# Side-chain changes in a nanobody against a bacterial aldolase

The surface covered by this nanobody was built mostly from loops, with a few helix and strand residues, and it set a cluster of charged and polar side chains beside a largely nonpolar patch. It belonged to the bifunctional 2-keto-4-hydroxyglutarate aldolase/2-keto-3-deoxy-6-phosphogluconate aldolase from Bacillota.

Target sequence: MRKEQVIENVMKSGLIVVVRAQSAEEAYRITDACLEGGVKLIEITFTVKGAHHVIEELSKKYDEKDLILGAGTVMDEQTARTAILSGAQYIIAPHLDIPTVTMCHRYRVVAMPGCMTPREISMATEAGVDIVKVFPGEVLGTQFIKAVKGPMPYLNLVVNGGVNENNAKDWIKAGACGVGVGGNITKYAKTGEYHKITATAKQILNSIKEAKEALNG

Starting nanobody sequence: QVQLVESGGGVVQPGRSLRLSCAASGFDHTPDSVGWYRQAPGKQRELVASIVTSNDTTNYADSVKGRFTISRDNSKNTMYLQMNSLKPEDTAVYYCATVTMDLEQETFEMHWGQGTQVTVSS

In silico complex, binder last:
Amino acid sequence: MRKEQVIENVMKSGLIVVVRAQSAEEAYRITDACLEGGVKLIEITFTVKGAHHVIEELSKKYDEKDLILGAGTVMDEQTARTAILSGAQYIIAPHLDIPTVTMCHRYRVVAMPGCMTPREISMATEAGVDIVKVFPGEVLGTQFIKAVKGPMPYLNLVVNGGVNENNAKDWIKAGACGVGVGGNITKYAKTGEYHKITATAKQILNSIKEAKEALNG
Amino acid sequence: QVQLVESGGGVVQPGRSLRLSCAASGFDHTPDSVGWYRQAPGKQRELVASIVTSNDTTNYADSVKGRFTISRDNSKNTMYLQMNSLKPEDTAVYYCATVTMDLEQETFEMHWGQGTQVTVSS
Repeated sequence: MRKEQVIENVMKSGLIVVVRAQSAEEAYRITDACLEGGVKLIEITFTVKGAHHVIEELSKKYDEKDLILGAGTVMDEQTARTAILSGAQYIIAPHLDIPTVTMCHRYRVVAMPGCMTPREISMATEAGVDIVKVFPGEVLGTQFIKAVKGPMPYLNLVVNGGVNENNAKDWIKAGACGVGVGGNITKYAKTGEYHKITATAKQILNSIKEAKEALNG
Repeated sequence: QVQLVESGGGVVQPGRSLRLSCAASGFDHTPDSVGWYRQAPGKQRELVASIVTSNDTTNYADSVKGRFTISRDNSKNTMYLQMNSLKPEDTAVYYCATVTMDLEQETFEMHWGQGTQVTVSS
């Protein structure tokens, strides 16, 4: 999928599900439950051994029209290159690392570096980042989104950290174009309750859609 | 083991000032962010002001910009909130908080104080 299409899908969907799977099989089960709920964007984190293998297997199993696959917790350019080779279509990092962003852009892959401050956001934008990740959202608050969007209304922001089915709409209303959600959706895999993953994902997507429609989109 | 103790709250008239203090102890390392939050009755807890400790970047809620100033004294492990030109809508319980991030696990942990009441009324 081309970089421009990935960006459009992030803006349209507004939800990226963050998966910290202990095995490829767990990742497949969580992915299937999320897709059933209407999720299209999934991020496999490099916090788990064999993440590159999981990405490779998912990219083979699913058509890119059904699953837009990213890699998360990408800390350096070597990891970014590995993830891209494995089939990742976007790269998400918890921090801003310019060499990592440069590696992604060399291959025309979307980079979403995590920022906590207006200065970091400005540096990411200068480096050509199209979507900035705001992390951790719970620490920064929706006020932070409003504060940076005021002087920089052209920013595209995705918020991670503490997002759930009850507050996702508040982030969108504050001006975020999307959210990333991890444990608040995926926790039900630990108890085998995959239908709750589906239901929660659907609830969040509906909440985002309603909030975007209310904003005259 | 981590402890945050607020002080300096009280009852004041509109237009007056207060200075809140937060003494921190029991940390193994400097937190990644420190800040003040407030919660008015029936409302959600909201960020008032924060400092990112790596570069001292400050963030303020729009409602307090120009009136409140966050600062810290690293030698005393203390942070402050200077609140000037107080308004009745500033009435809330004020909490200090610290944030420690684990970038490799992409997690964070918050530590909260017990809170101190600030009441602005004539």

All structures and binding outcomes here were computed, and none was measured. Residues were numbered sequentially along each chain, without an antibody numbering scheme.

In the starting design, the third complementarity-determining region (CDR3) reached the target's polar cluster of R20, E43, T73 and K133 and lay across its nonpolar F135 and P136. CDR2 rested against target M116, T117 and F144. Each variant made one change to the running best, which was initially this design.

## 1. L103I

Predicted binding was reduced by the CDR3 change L103I. Leucine had rested against target M75, P94 and H95, whereas the isoleucine variant could not be placed reliably. The two residues are isomers, so shape was a likelier cause than size or hydrophobicity. Leucine stayed.

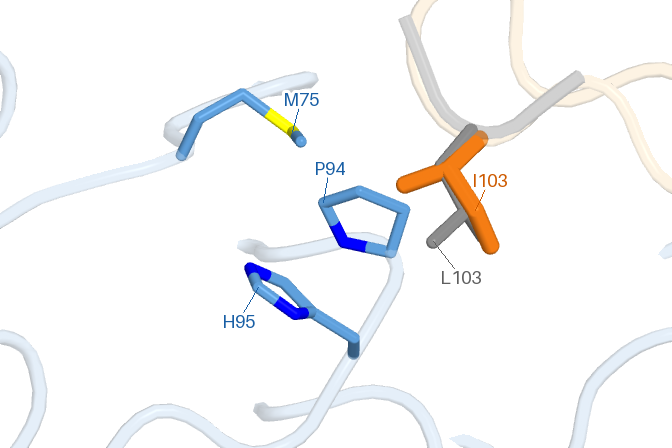
L103I beside target M75, P94 and H95, with the old side chain in gray, the new one in orange and target residues in blue. Each close-up shows one of several predicted models, with close polar atoms joined by dashes; a bond that most other predictions lack is treated as absent in the text.

## 2. E106D

With E106D in CDR3, the modelled interface improved. Both acids formed a salt bridge with target K133 and a hydrogen bond to T73, and both lay near the like charge of E43. Aspartate added a hydrogen bond to the target's T73 backbone and packed against T73 in place of F135, suggesting that the shorter chain fitted this polar site better.

Elsewhere, binder S50 gained contact with target V139, and binder N59 lost contact with target F144. E106D was carried forward.

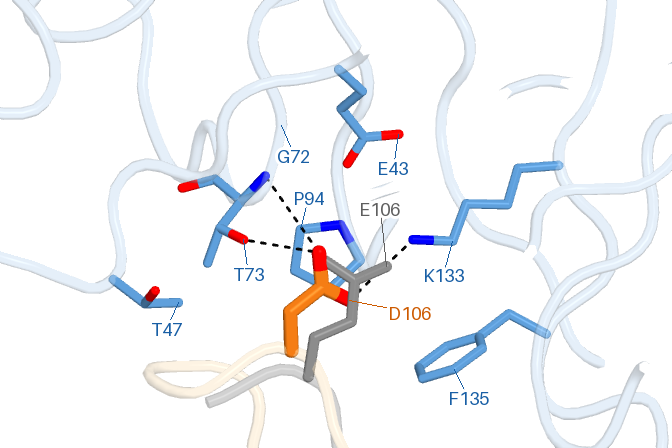
E106D among target E43, T73, P94, K133 and F135.

## 3. N59Y

The CDR2 variant N59Y scored far below the running best. Asparagine had lain against target L140, and no dependable binding arrangement emerged with tyrosine. The ring may have been too bulky, although no contacts were available to confirm this.

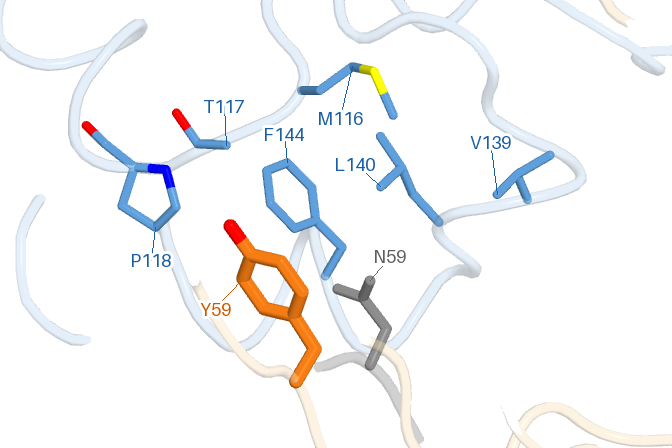
N59Y near target M116, V139, L140 and F144.

## 4. D32P

D32P, in CDR1, came out far behind in the prediction. Aspartate had only grazed target M116, and the position of the proline variant was uncertain. So faint a contact did not explain the loss. Proline restricts the backbone and lacks an amide hydrogen, so it may have disturbed the loop.

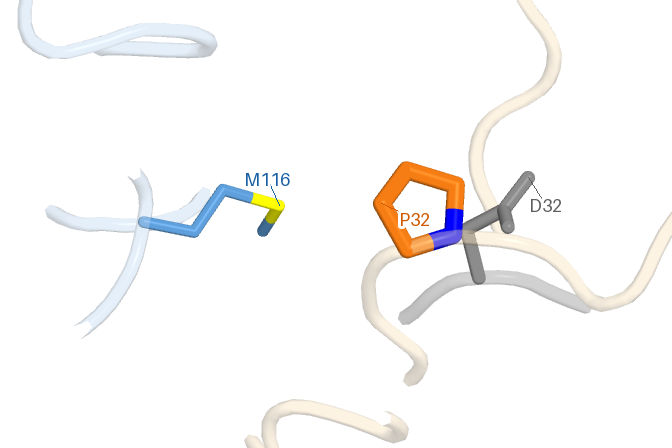
D32P next to target M116.

## 5. F108L

The modelled interface deteriorated sharply with F108L in CDR3. The phenyl ring had fitted against target F135, P136, E138 and G161, while leucine gave no trustworthy model of the complex. A smaller, branched side chain probably could not replace the ring's broad, flat face.

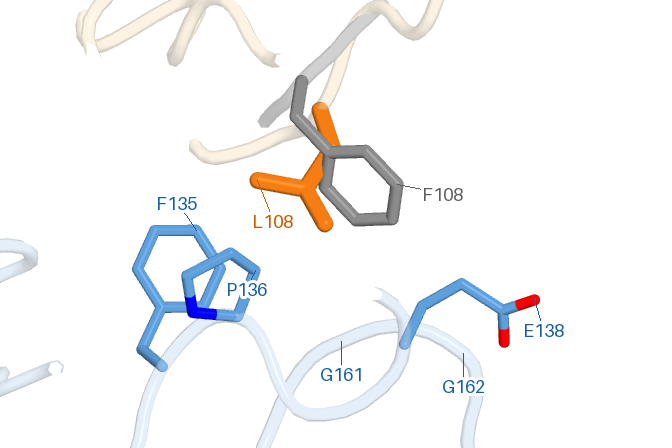
F108L with target F135, P136, E138, G161 and G162.

## 6. L103V

L103V left predicted binding essentially unchanged, and leucine was retained. Valine reached the same target residues, M75, P94 and H95. Like isoleucine, valine branches at the beta carbon, so branching alone could not account for the L103I result. The site seemed sensitive to finer details of shape.

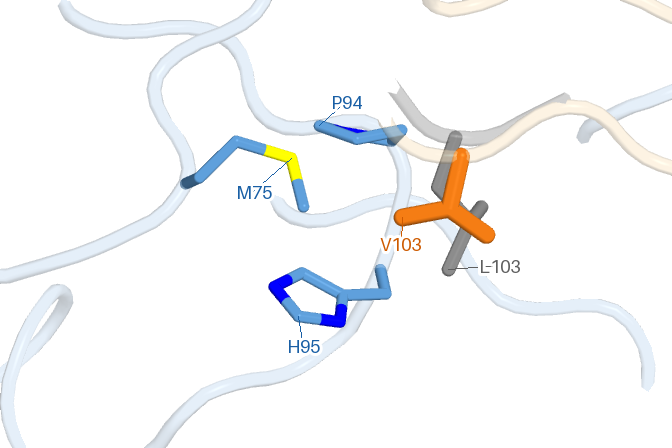
L103V beside target M75, P94 and H95.

## 7. T57F

T57F, in CDR2, scored below the running best. Threonine had made no consistent contact, and phenylalanine reached target P118 and F144. However, binder S33 and S50 lost their packing against target V139, and binder Y37 lost its hydrogen bond to the target's E138 backbone. Accommodating the ring apparently cost more than it returned.

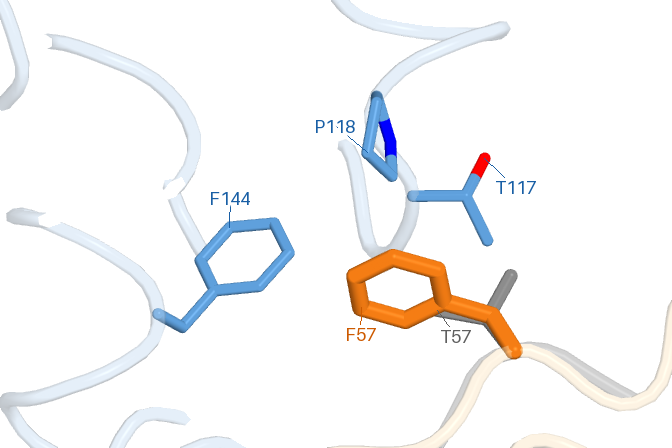
T57F near target T117, P118 and F144.

## 8. F108Y

Predicted binding was greatly improved by F108Y. Tyrosine preserved the ring's packing against target F135, P136, E138 and G161, and added hydrogen bonds to E138 and the backbone of G162. Its hydroxyl probably made use of polar partners that phenylalanine could not engage, outweighing the packing lost between binder S33 and target V139. The change joined E106D in the running best.

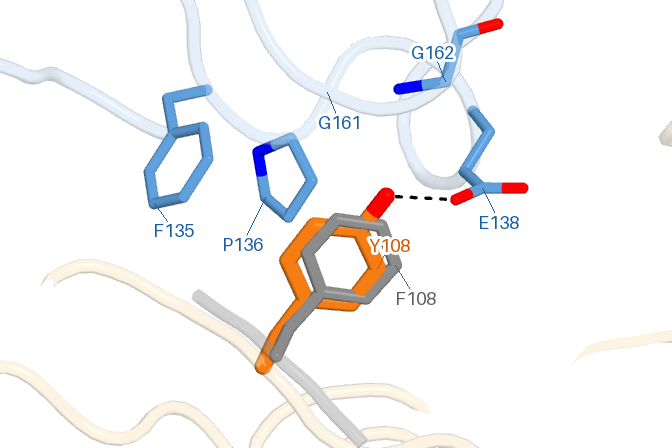
F108Y with target F135, P136, E138, G161 and G162.

## 9. N59D

N59D strongly reduced predicted binding. Asparagine had touched target L140, but the aspartate variant could not be positioned with confidence. Because the two side chains are nearly the same size, the cost may have come from putting a charge beside a nonpolar residue. Together with N59Y, this suggested a preference for a compact, neutral side chain.

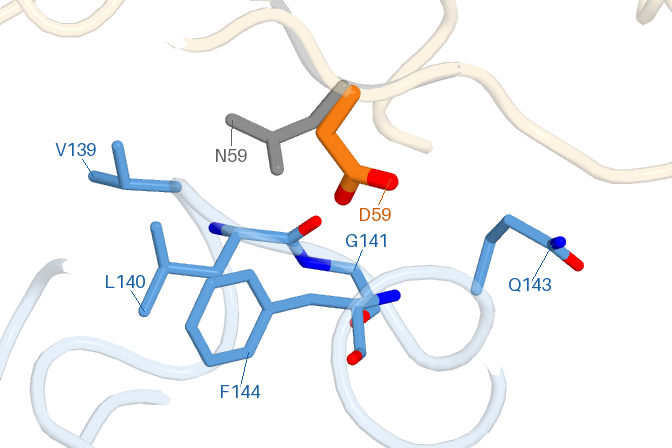
N59D laid onto the earlier design's pose, near target V139, L140, G141, Q143 and F144.

## 10. Y108W

The Y108W variant fell far behind in the prediction. Tryptophan kept tyrosine's packing partners and a hydrogen bond to target E138, but lost the bond to the G162 backbone. Binder Y37 and S50 also lost hydrogen bonds to the backbones of target E138 and V139, respectively, while binder N59 exchanged packing against target L140 for a bond to its backbone. The larger ring seemed to unsettle the neighbouring interface.

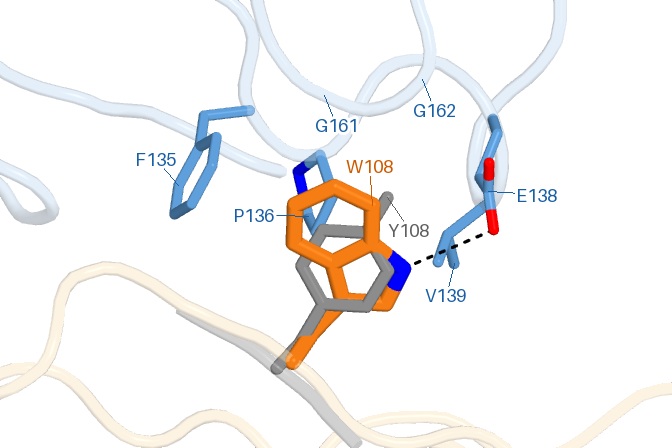
Y108W among target F135, P136, E138, V139, G161 and G162.

## 11. Q105Y

With Q105Y in CDR3, the modelled interface deteriorated markedly. Both residues hydrogen-bonded to target R20 through their own backbone, an interaction that needs no particular side chain. The contacts therefore left this result unexplained, and glutamine stayed.

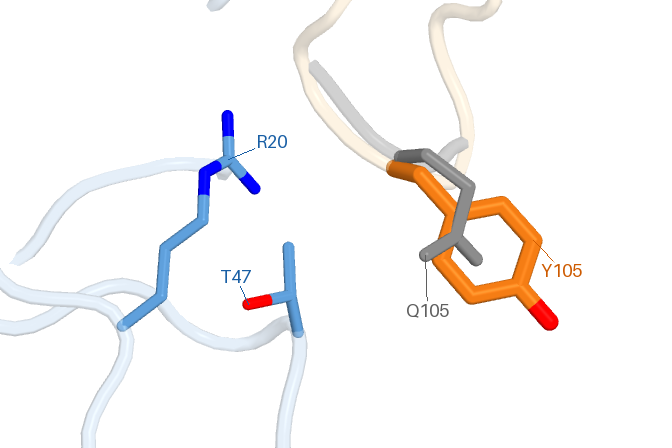
Q105Y near target R20 and T47.

## 12. V52I

The CDR2 change V52I scored about level with the running best and was not kept. Isoleucine retained valine's contact with target M116 and extended to L140, while binder Q44 gained a hydrogen bond to target N164. There appeared to be room for the extra carbon, but the added contacts brought no clear predicted benefit.

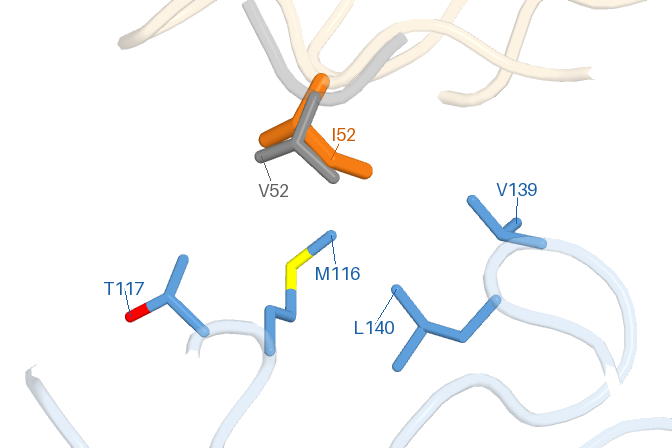
V52I beside target M116, T117, V139 and L140.

## 13. M101Y

Predicted binding was much reduced when CDR3 carried M101Y. Methionine had lain against target F135 and P136, and tyrosine yielded no reliable placement. A flexible, unbranched chain can mould itself to a nonpolar surface, which a rigid ring may have been unable to do here.

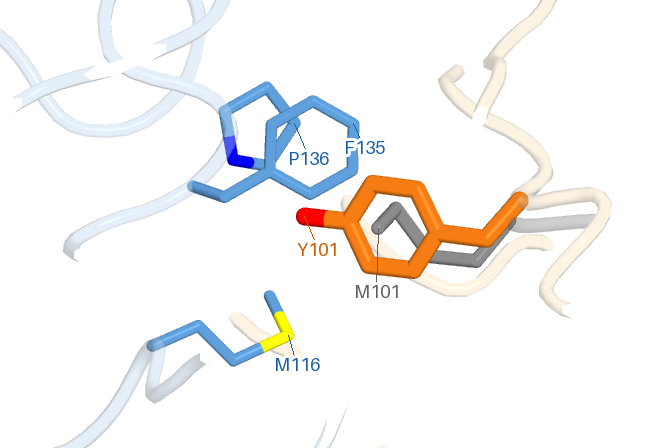
M101Y with target M116, F135 and P136.

## 14. D106Y

D106Y scored far below the running best. Aspartate had paired with target K133 and hydrogen-bonded to T73, whereas the tyrosine complex was too uncertain to interpret. Tyrosine could not supply the charge for that salt bridge, and its bulk probably suited the site poorly as well.

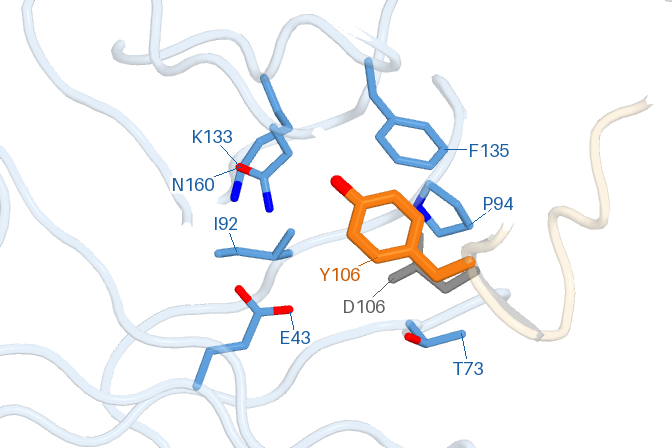
D106Y among target E43, T73, P94, K133 and F135.

## 15. S33A

S33A, in CDR1, came out ahead in the prediction and was carried forward. Serine and alanine both only brushed target M116 and V139, so no new contact explained the gain. Removing a hydroxyl from nonpolar surroundings may have lowered the cost of shedding water.

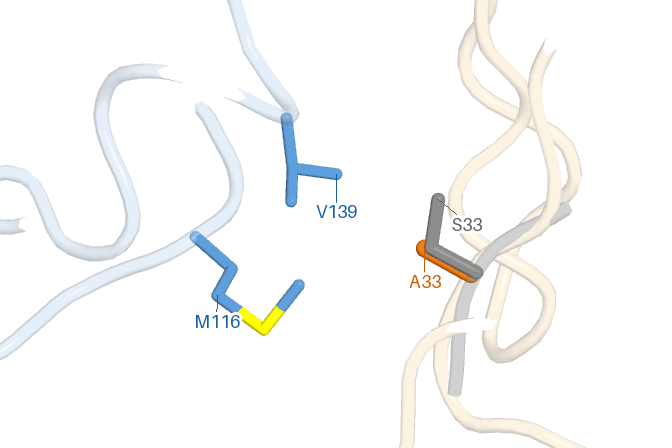
S33A next to target M116 and V139.

## 16. T107L

The CDR3 change T107L made no appreciable difference to predicted binding. Threonine had been at the edge of contact with target R20 and F135, and leucine settled against R20. Nonpolar contact with a flexible, charged residue seemed to add little, and threonine was retained.

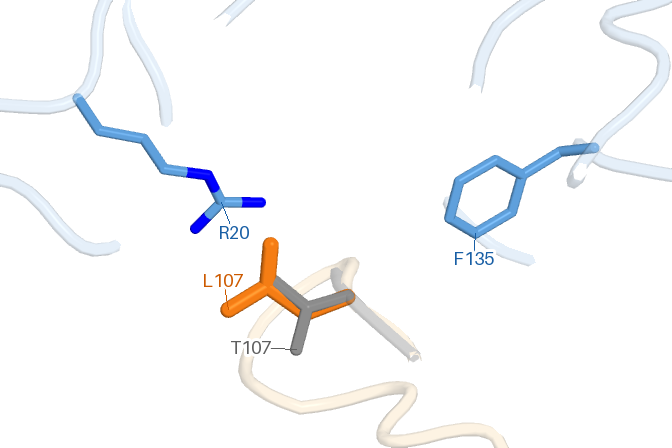
T107L beside target R20 and F135.

## 17. D106R

The modelled interface deteriorated severely with D106R. Arginine lay against target T47, T73 and M75, without aspartate's salt bridge to K133 or its hydrogen bonds to T73 and R20. Although a positive charge might have suited target E43, no such pairing appeared. All the residues tried here pointed to a preference for a short acid.

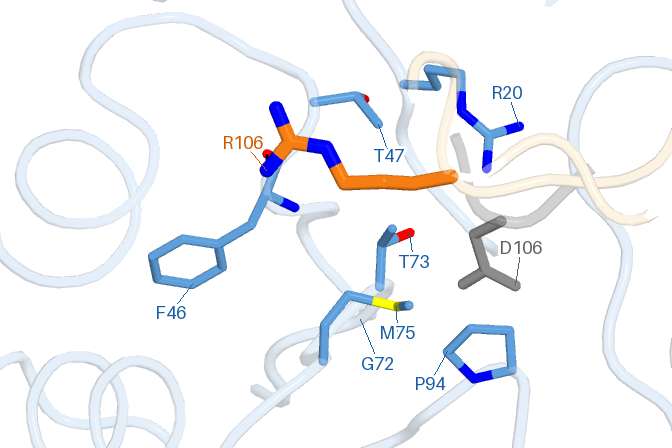
D106R near target R20, T47, T73, M75 and P94.

## 18. Y108F

Y108F, which restored the starting residue, scored below the running best. The ring still met target F135, P136, E138 and G161, but the hydrogen bonds to E138 and the G162 backbone disappeared. A new contact between binder V52 and target T117 did not compensate. This reversal supported a role for the hydroxyl with S33A also present, and tyrosine stayed.

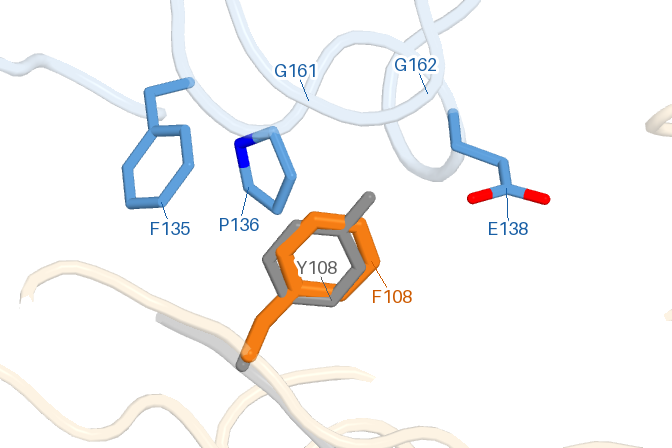
Y108F with target F135, P136, E138, G161 and G162.

## The final design and what the target wants

The best design overall was variant 15, which combined S33A, E106D and F108Y. Its predicted binding was greatly improved over the start, and its interface was modelled with confidence.

Final nanobody sequence: QVQLVESGGGVVQPGRSLRLSCAASGFDHTPDAVGWYRQAPGKQRELVASIVTSNDTTNYADSVKGRFTISRDNSKNTMYLQMNSLKPEDTAVYYCATVTMDLEQDTYEMHWGQGTQVTVSS

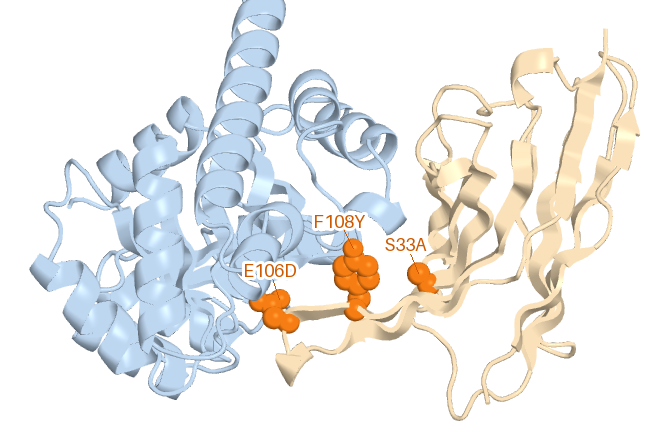
The whole final complex, with the target in pale blue, the binder in pale orange and side chains that differ from the start as orange spheres.

The predictions favored an interface carried by CDR3. Binder position 106 did best with a short acid that paired with target K133 and hydrogen-bonded to T73. Position 108 did best with tyrosine, whose ring covered target F135 and P136 while it hydrogen-bonded to E138 and the G162 backbone. Around these, the models favored flexible methionine at binder position 101, leucine or valine at 103, and glutamine over tyrosine at 105.

Outside CDR3, they preferred compact, neutral side chains: alanine at binder position 33, valine or isoleucine at 52, threonine at 57 and asparagine at 59. The framework also took part in the final model, with binder Y37 bonded to the target's E138 backbone, binder L47 against target L140 and binder D62 paired with target K146, although none of these positions was varied.

The predictions argued against aromatic rings at binder positions 57, 59 and 101, proline at 32, an acid at 59, isoleucine at 103, loss of the acid at 106, and leucine or tryptophan at 108. They favored small adjustments in length and polarity that matched the neighbouring target groups, while extra bulk that merely added packing brought no predicted gain.